Scientist: What is the target?

Colleague: A phage tail assembly protein from Cronobacter, or possibly one domain of it. The site is mostly helical, with neighbouring loops, and mixes hydrophobic side chains with acidic ones.

Scientist: The target sequence is: MTQTNENTVTLVNPVKRGEQEISTITVIKPNAGTLRGVGLAALATCEVDALIKVLPRMTYPNLTEQEVIALELPDLMALAGKVVGFLSPTSEA

The starting binder, a nanobody, is: QVQLVESGGGLVQAGGSLRLSCAASGITGRIYAMGWYRQAPGKERELVAGIEWESGSTYYADSVKGRFTISRDNAKNTVYLQMNSLKPEDTAVYYCAAFILDRTLRVYWGQGTQVTVSS

Colleague: Numbering runs sequentially along each chain, without an antibody scheme. Every structure and binding outcome here is predicted, and none is measured.

Scientist: The first trial is M34I, in the binder's CDR1, where methionine only grazes target M77. What happens?

Colleague: It ranks about level with the starting design, which remains the parent, meaning the best so far. Isoleucine is just as marginal to M77, so the interface probably notices little.

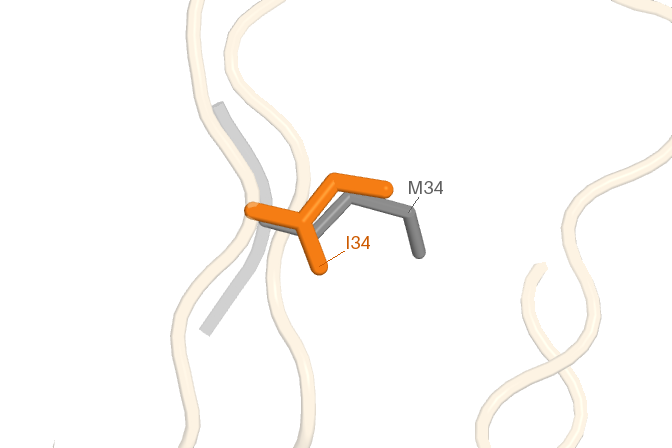
M34I, with the old side chain gray and the new one orange; target residues, blue in these close-ups, are too distant to appear here. Each close-up shows one of several predicted models, with close polar atoms joined by dashes; the description keeps to bonds found in a majority of the models.

Scientist: What about Y32E with L105S? Y32 in CDR1 rests against target L73. L105 in CDR3 lies against target V48, and their backbones share a hydrogen bond.

Colleague: The pair ranks lower and is dropped. No reliable pose emerges. Both replacements trade hydrophobic surface for polarity, but this trial cannot separate their effects.

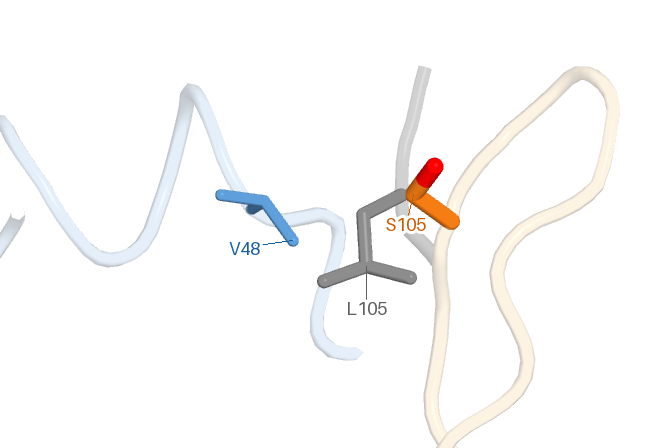
L105S beside target V48.

Scientist: And G35D? This CDR1 glycine lies just within reach of target M77.

Colleague: It is predicted to bind worse, and its placement is uncertain. Aspartate may put bulk and charge where there is little room for either.

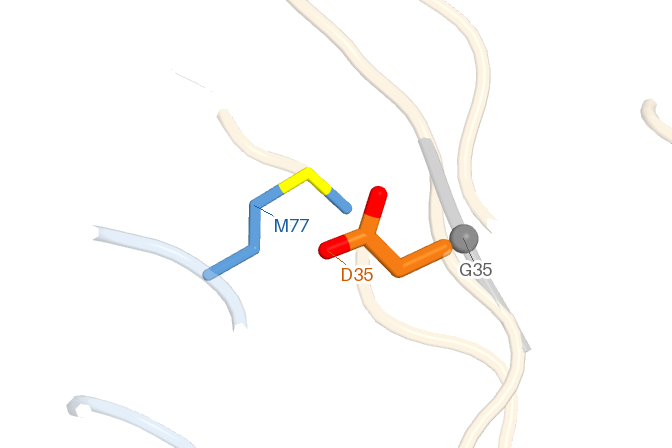
G35D near target M77, with the variant overlaid on the parent's pose.

Scientist: Suppose L105K alone replaces the leucine that meets target V48.

Colleague: Predicted affinity decreases, with no dependable pose. Lysine could still make the backbone hydrogen bond, so its charged side chain is the likelier problem beside a hydrophobic valine.

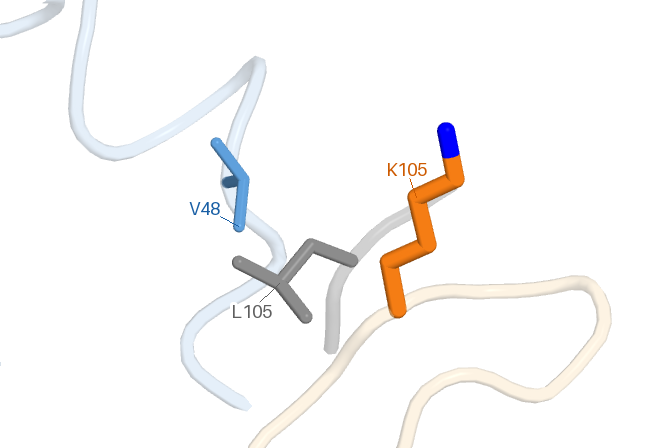
L105K next to target V48.

Scientist: Now Y32E comes with V107M. Y32 contacts target L73, while V107 in CDR3 touches target C46 and pairs with its backbone.

Colleague: This ranks higher, and both replacements enter the parent. M107 still touches C46, but its backbone bond moves to target T45. E32 only brushes L73, and binder E52 leaves it. Binder F99 gains target V48, R106 gains T45, and W109 hydrogen-bonds to the A44 backbone. CDR3 seems to settle differently, though neither replacement can be credited alone.

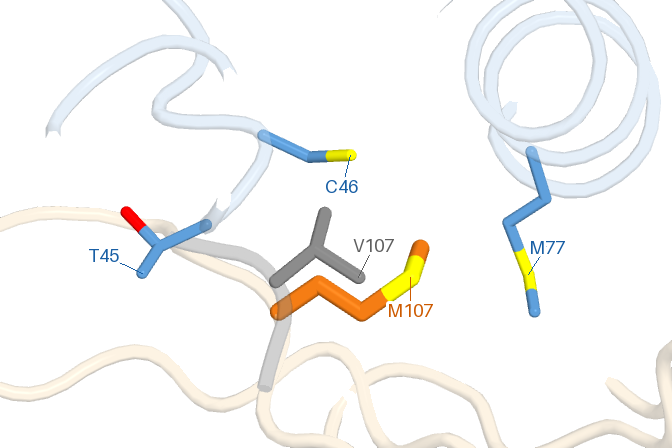
V107M with target T45, C46 and M77.

Scientist: What does F99L do? That CDR3 phenylalanine sits among target V48, L73, L76 and M77.

Colleague: The design ranks lower, and the model cannot place it with confidence. Leucine is hydrophobic too, but may be too short to span this patch as a ring does.

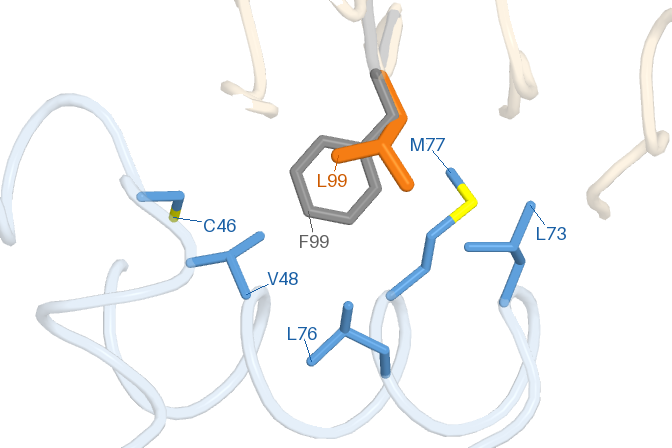
F99L amid target C46, V48, L73, L76 and M77.

Scientist: Then E32N, where the binder's glutamate hardly reaches target L73?

Colleague: Predicted affinity decreases sharply, and no trustworthy pose remains. So slight a contact does not explain so large a change.

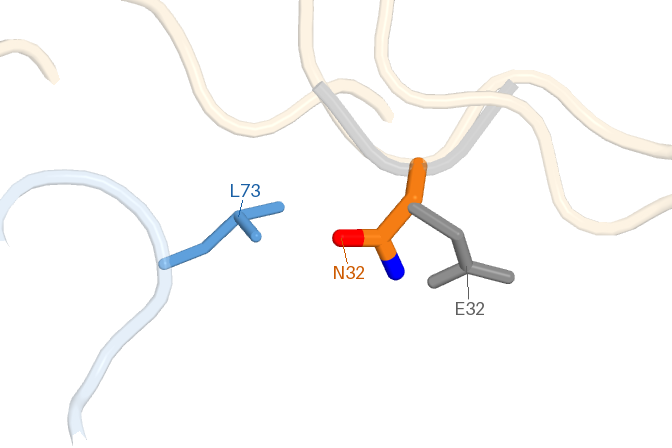
E32N near target L73.

Scientist: How about A33L together with F99L? A33 in CDR1 meets target L73 and M77, which F99 also touches, along with V48 and L76.

Colleague: It is predicted to bind far worse, without a settled pose. F99L already ranks lower alone. The steeper fall suggests that leucine crowds position 33, although A33L is not tested by itself.

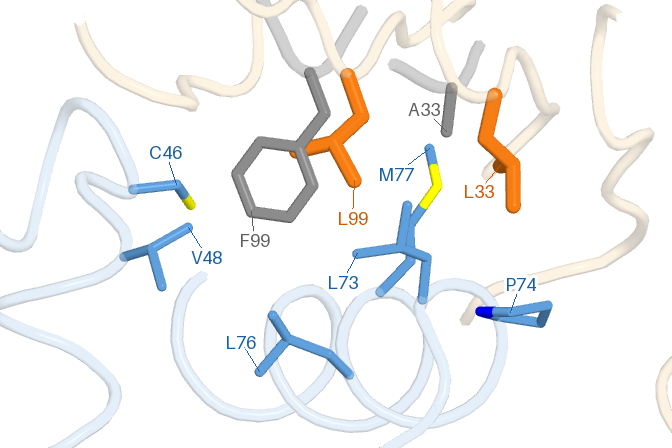
F99L and A33L with target C46, V48, L73, P74, L76 and M77.

Scientist: F99Y adds a hydroxyl to the ring lying on target V48, L73, L76 and M77. How does it fare?

Colleague: Predicted affinity increases, making this the parent. Y99 hydrogen-bonds to the target's C46 backbone and rests against C46, V48, L76 and M77, though no longer L73. Binder M107 picks up M77 as Y37 loses its packing there. Tyrosine probably helps by keeping the ring while adding a polar anchor.

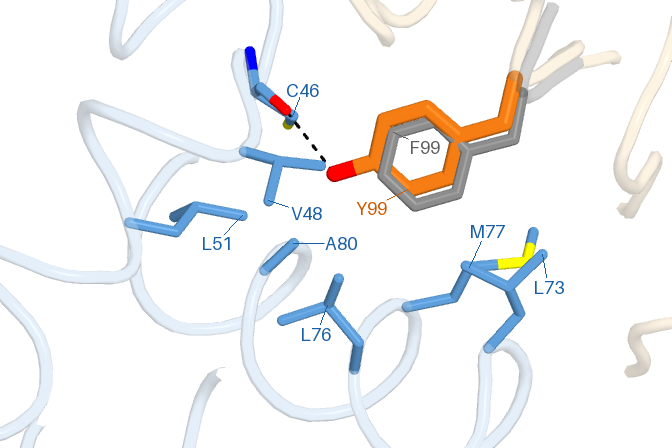
F99Y surrounded by target C46, V48, L51, L73, L76, M77 and A80.

Scientist: What about L105F, at the leucine that contacts target V48 through both side chain and backbone?

Colleague: It ranks higher and is carried forward. F105 keeps both interactions and also reaches target L73, while binder W109 loses touch with target V84. The larger ring likely bridges two hydrophobic residues where leucine covers only one.

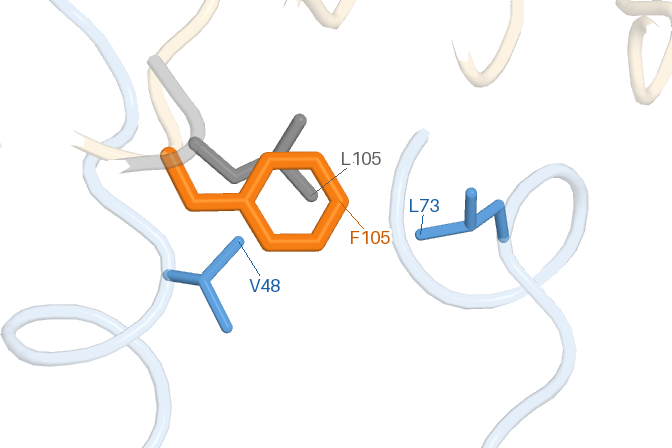
L105F with target V48 and L73.

Scientist: In CDR2, I51 scarcely meets target P74. What comes of I51A?

Colleague: The ranking is essentially unchanged, so the parent stands. Alanine is equally peripheral, suggesting that this side chain contributes little to the interface.

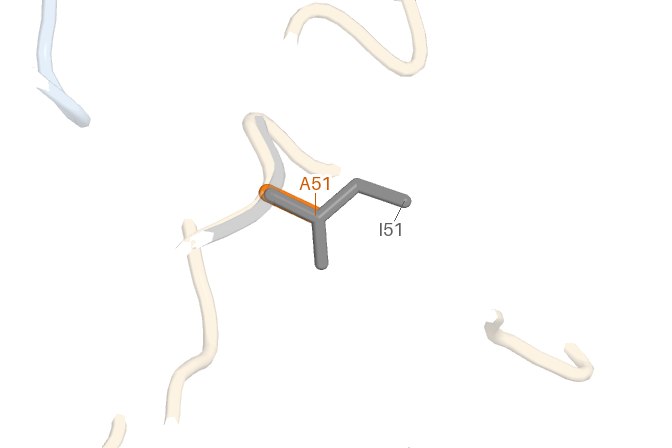
I51A, with no target residue near enough to draw.

Scientist: And G35L, at the binder glycine on the fringe of target M77?

Colleague: That ranks far lower, with no credible pose. Since charged aspartate and hydrophobic leucine both do poorly, lack of space is the simplest inference.

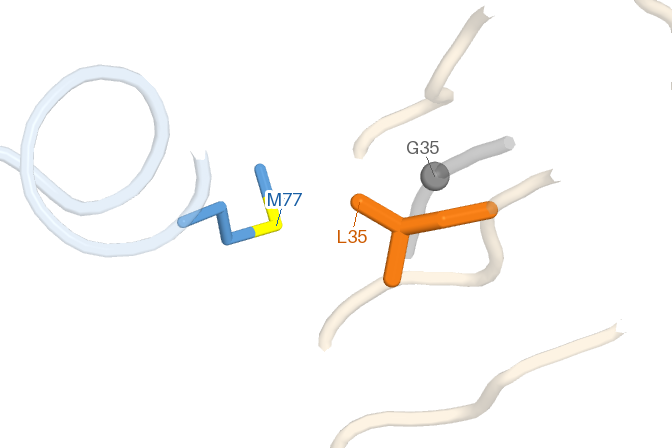
G35L beside target M77.

Scientist: Consider M107F. The methionine lies against target C46 and M77 and bonds to the T45 backbone.

Colleague: Predicted affinity decreases greatly. The pose shifts: F107 touches target C46, L76, M77 and A80 but loses the T45 bond. Binder A33, K43 and Y99 gain contacts, while E44 leaves target G85 and E52 leaves P74. A rigid ring may displace the binder where flexible methionine fits, so extra contacts need not help.

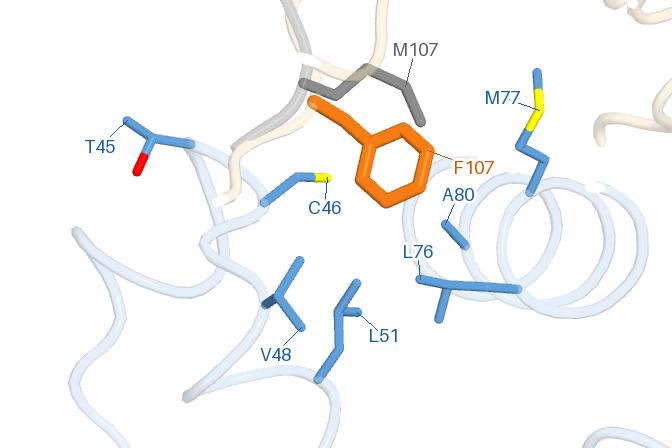
M107F among target T45, C46, V48, L51, L76, M77 and A80.

Scientist: What of F105I? The phenylalanine spans target V48 and L73, with a backbone bond to V48.

Colleague: The variant is predicted to bind worse. I105 holds both V48 interactions but misses L73, and binder W109 loses its bond to target A44. Reach appears to matter here as well as hydrophobicity.

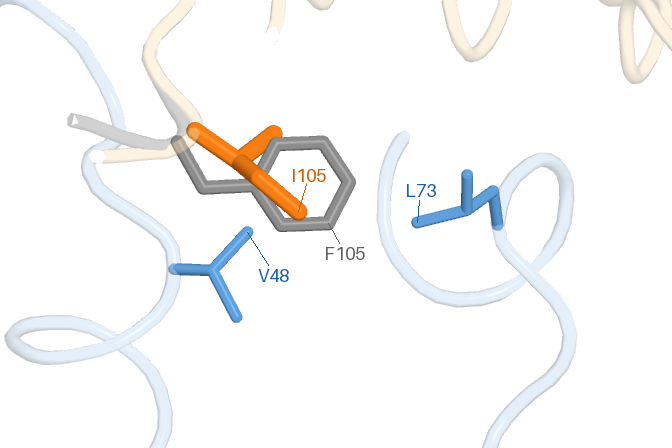
F105I alongside target V48 and L73.

Scientist: And Y99L? The tyrosine bonds to the target's C46 backbone and touches C46, V48, L76 and M77.

Colleague: It ranks lower. L99 retains none of those contacts and meets only target L73, which binder F105 now loses. As with F99L, this patch seems to favor an aromatic ring.

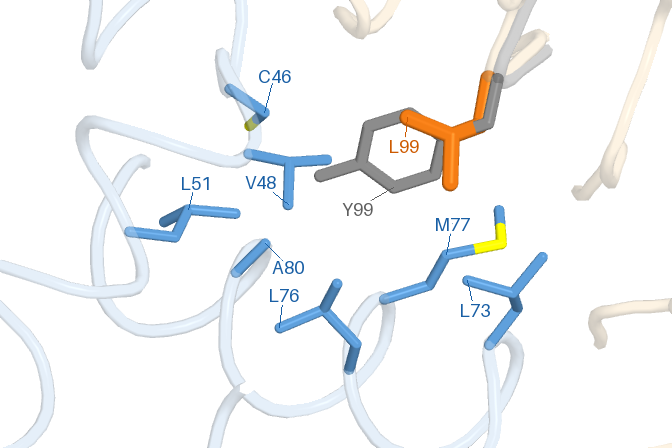
Y99L with target C46, V48, L51, L73, L76, M77 and A80.

Scientist: Back in CDR2, Y59 leans on target V12, P74 and A78. What does Y59N do?

Colleague: It is predicted to bind better and becomes the parent. N59 gives up A78, keeps V12 and P74, and hydrogen-bonds to target D75 and the T10 backbone. The short amide apparently suits polar groups that tyrosine leaves unpaired.

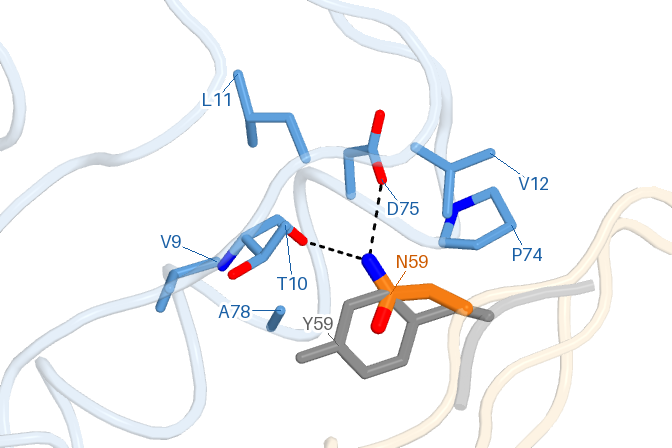
Y59N near target V9, T10, L11, V12, P74, D75 and A78.

Scientist: R106G removes a CDR3 side chain lying along target T45 and E47. What follows?

Colleague: Predicted affinity decreases. Glycine only skims T45, C46 and E47, and the bonds from binder N59 to target T10 and from W109 to A44 disappear. Lost packing and a looser loop could both contribute. The arginine's starting salt bridge to E47 is already absent in the parent, so its loss is not the explanation.

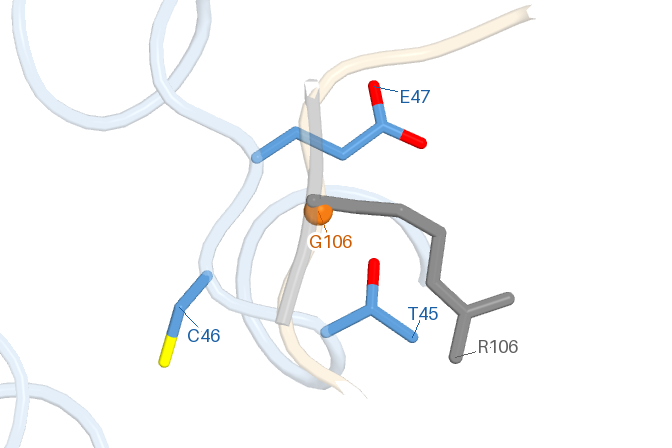
R106G with target T45, C46 and E47.

Scientist: And T58I, where the CDR2 threonine makes only glancing contact with target V12 and P74?

Colleague: It ranks much the same, and the parent is kept. Isoleucine gets no closer, so its added hydrophobic surface probably goes unused.

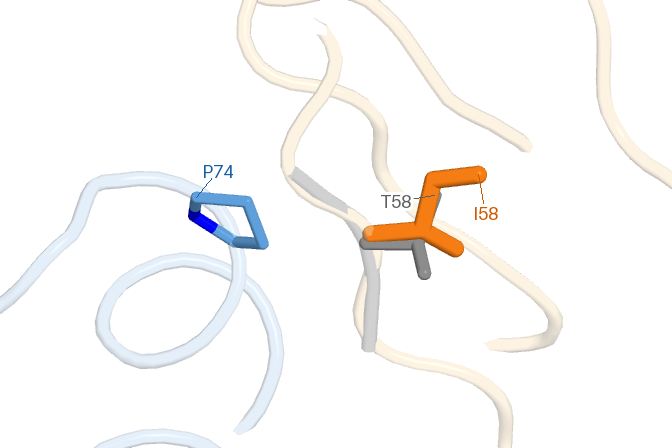
T58I near target P74.

Scientist: Which design is best overall?

Colleague: The one carrying Y32E, Y59N, F99Y, L105F and V107M. It ranks far higher than the start, with a confidently predicted interface. Its sequence is: QVQLVESGGGLVQAGGSLRLSCAASGITGRIEAMGWYRQAPGKERELVAGIEWESGSTNYADSVKGRFTISRDNAKNTVYLQMNSLKPEDTAVYYCAAYILDRTFRMYWGQGTQVTVSS

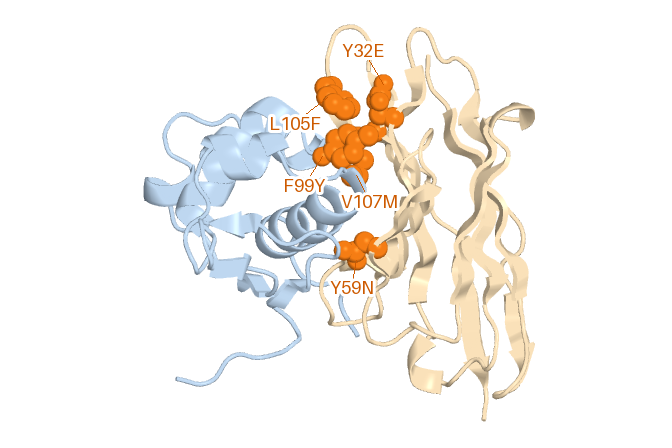
The whole final complex, with the target pale blue, the binder pale orange and side chains that differ from the start as orange spheres.

Scientist: So what does this target want from a binder?

Colleague: The predictions favor a CDR3 that covers the hydrophobic patch of target V48, L73, L76 and M77 while hydrogen-bonding to the backbone from T45 to V48. On the binder, that means tyrosine at 99 for its ring and hydroxyl, phenylalanine at 105 for its reach, and arginine rather than glycine at 106. Flexible methionine at 107 and glutamate at 32 are favored as a pair. In CDR2, a small amide at 59 suits target T10 and D75. Framework Y37, E44, L47 and W109 also contact the target, though no trial varies them.

The predictions disfavor leucine at 99, lysine or isoleucine at 105, phenylalanine at 107, asparagine at 32, and added bulk at 35 and probably 33. The replacements tried at peripheral positions 34, 51 and 58 make little difference.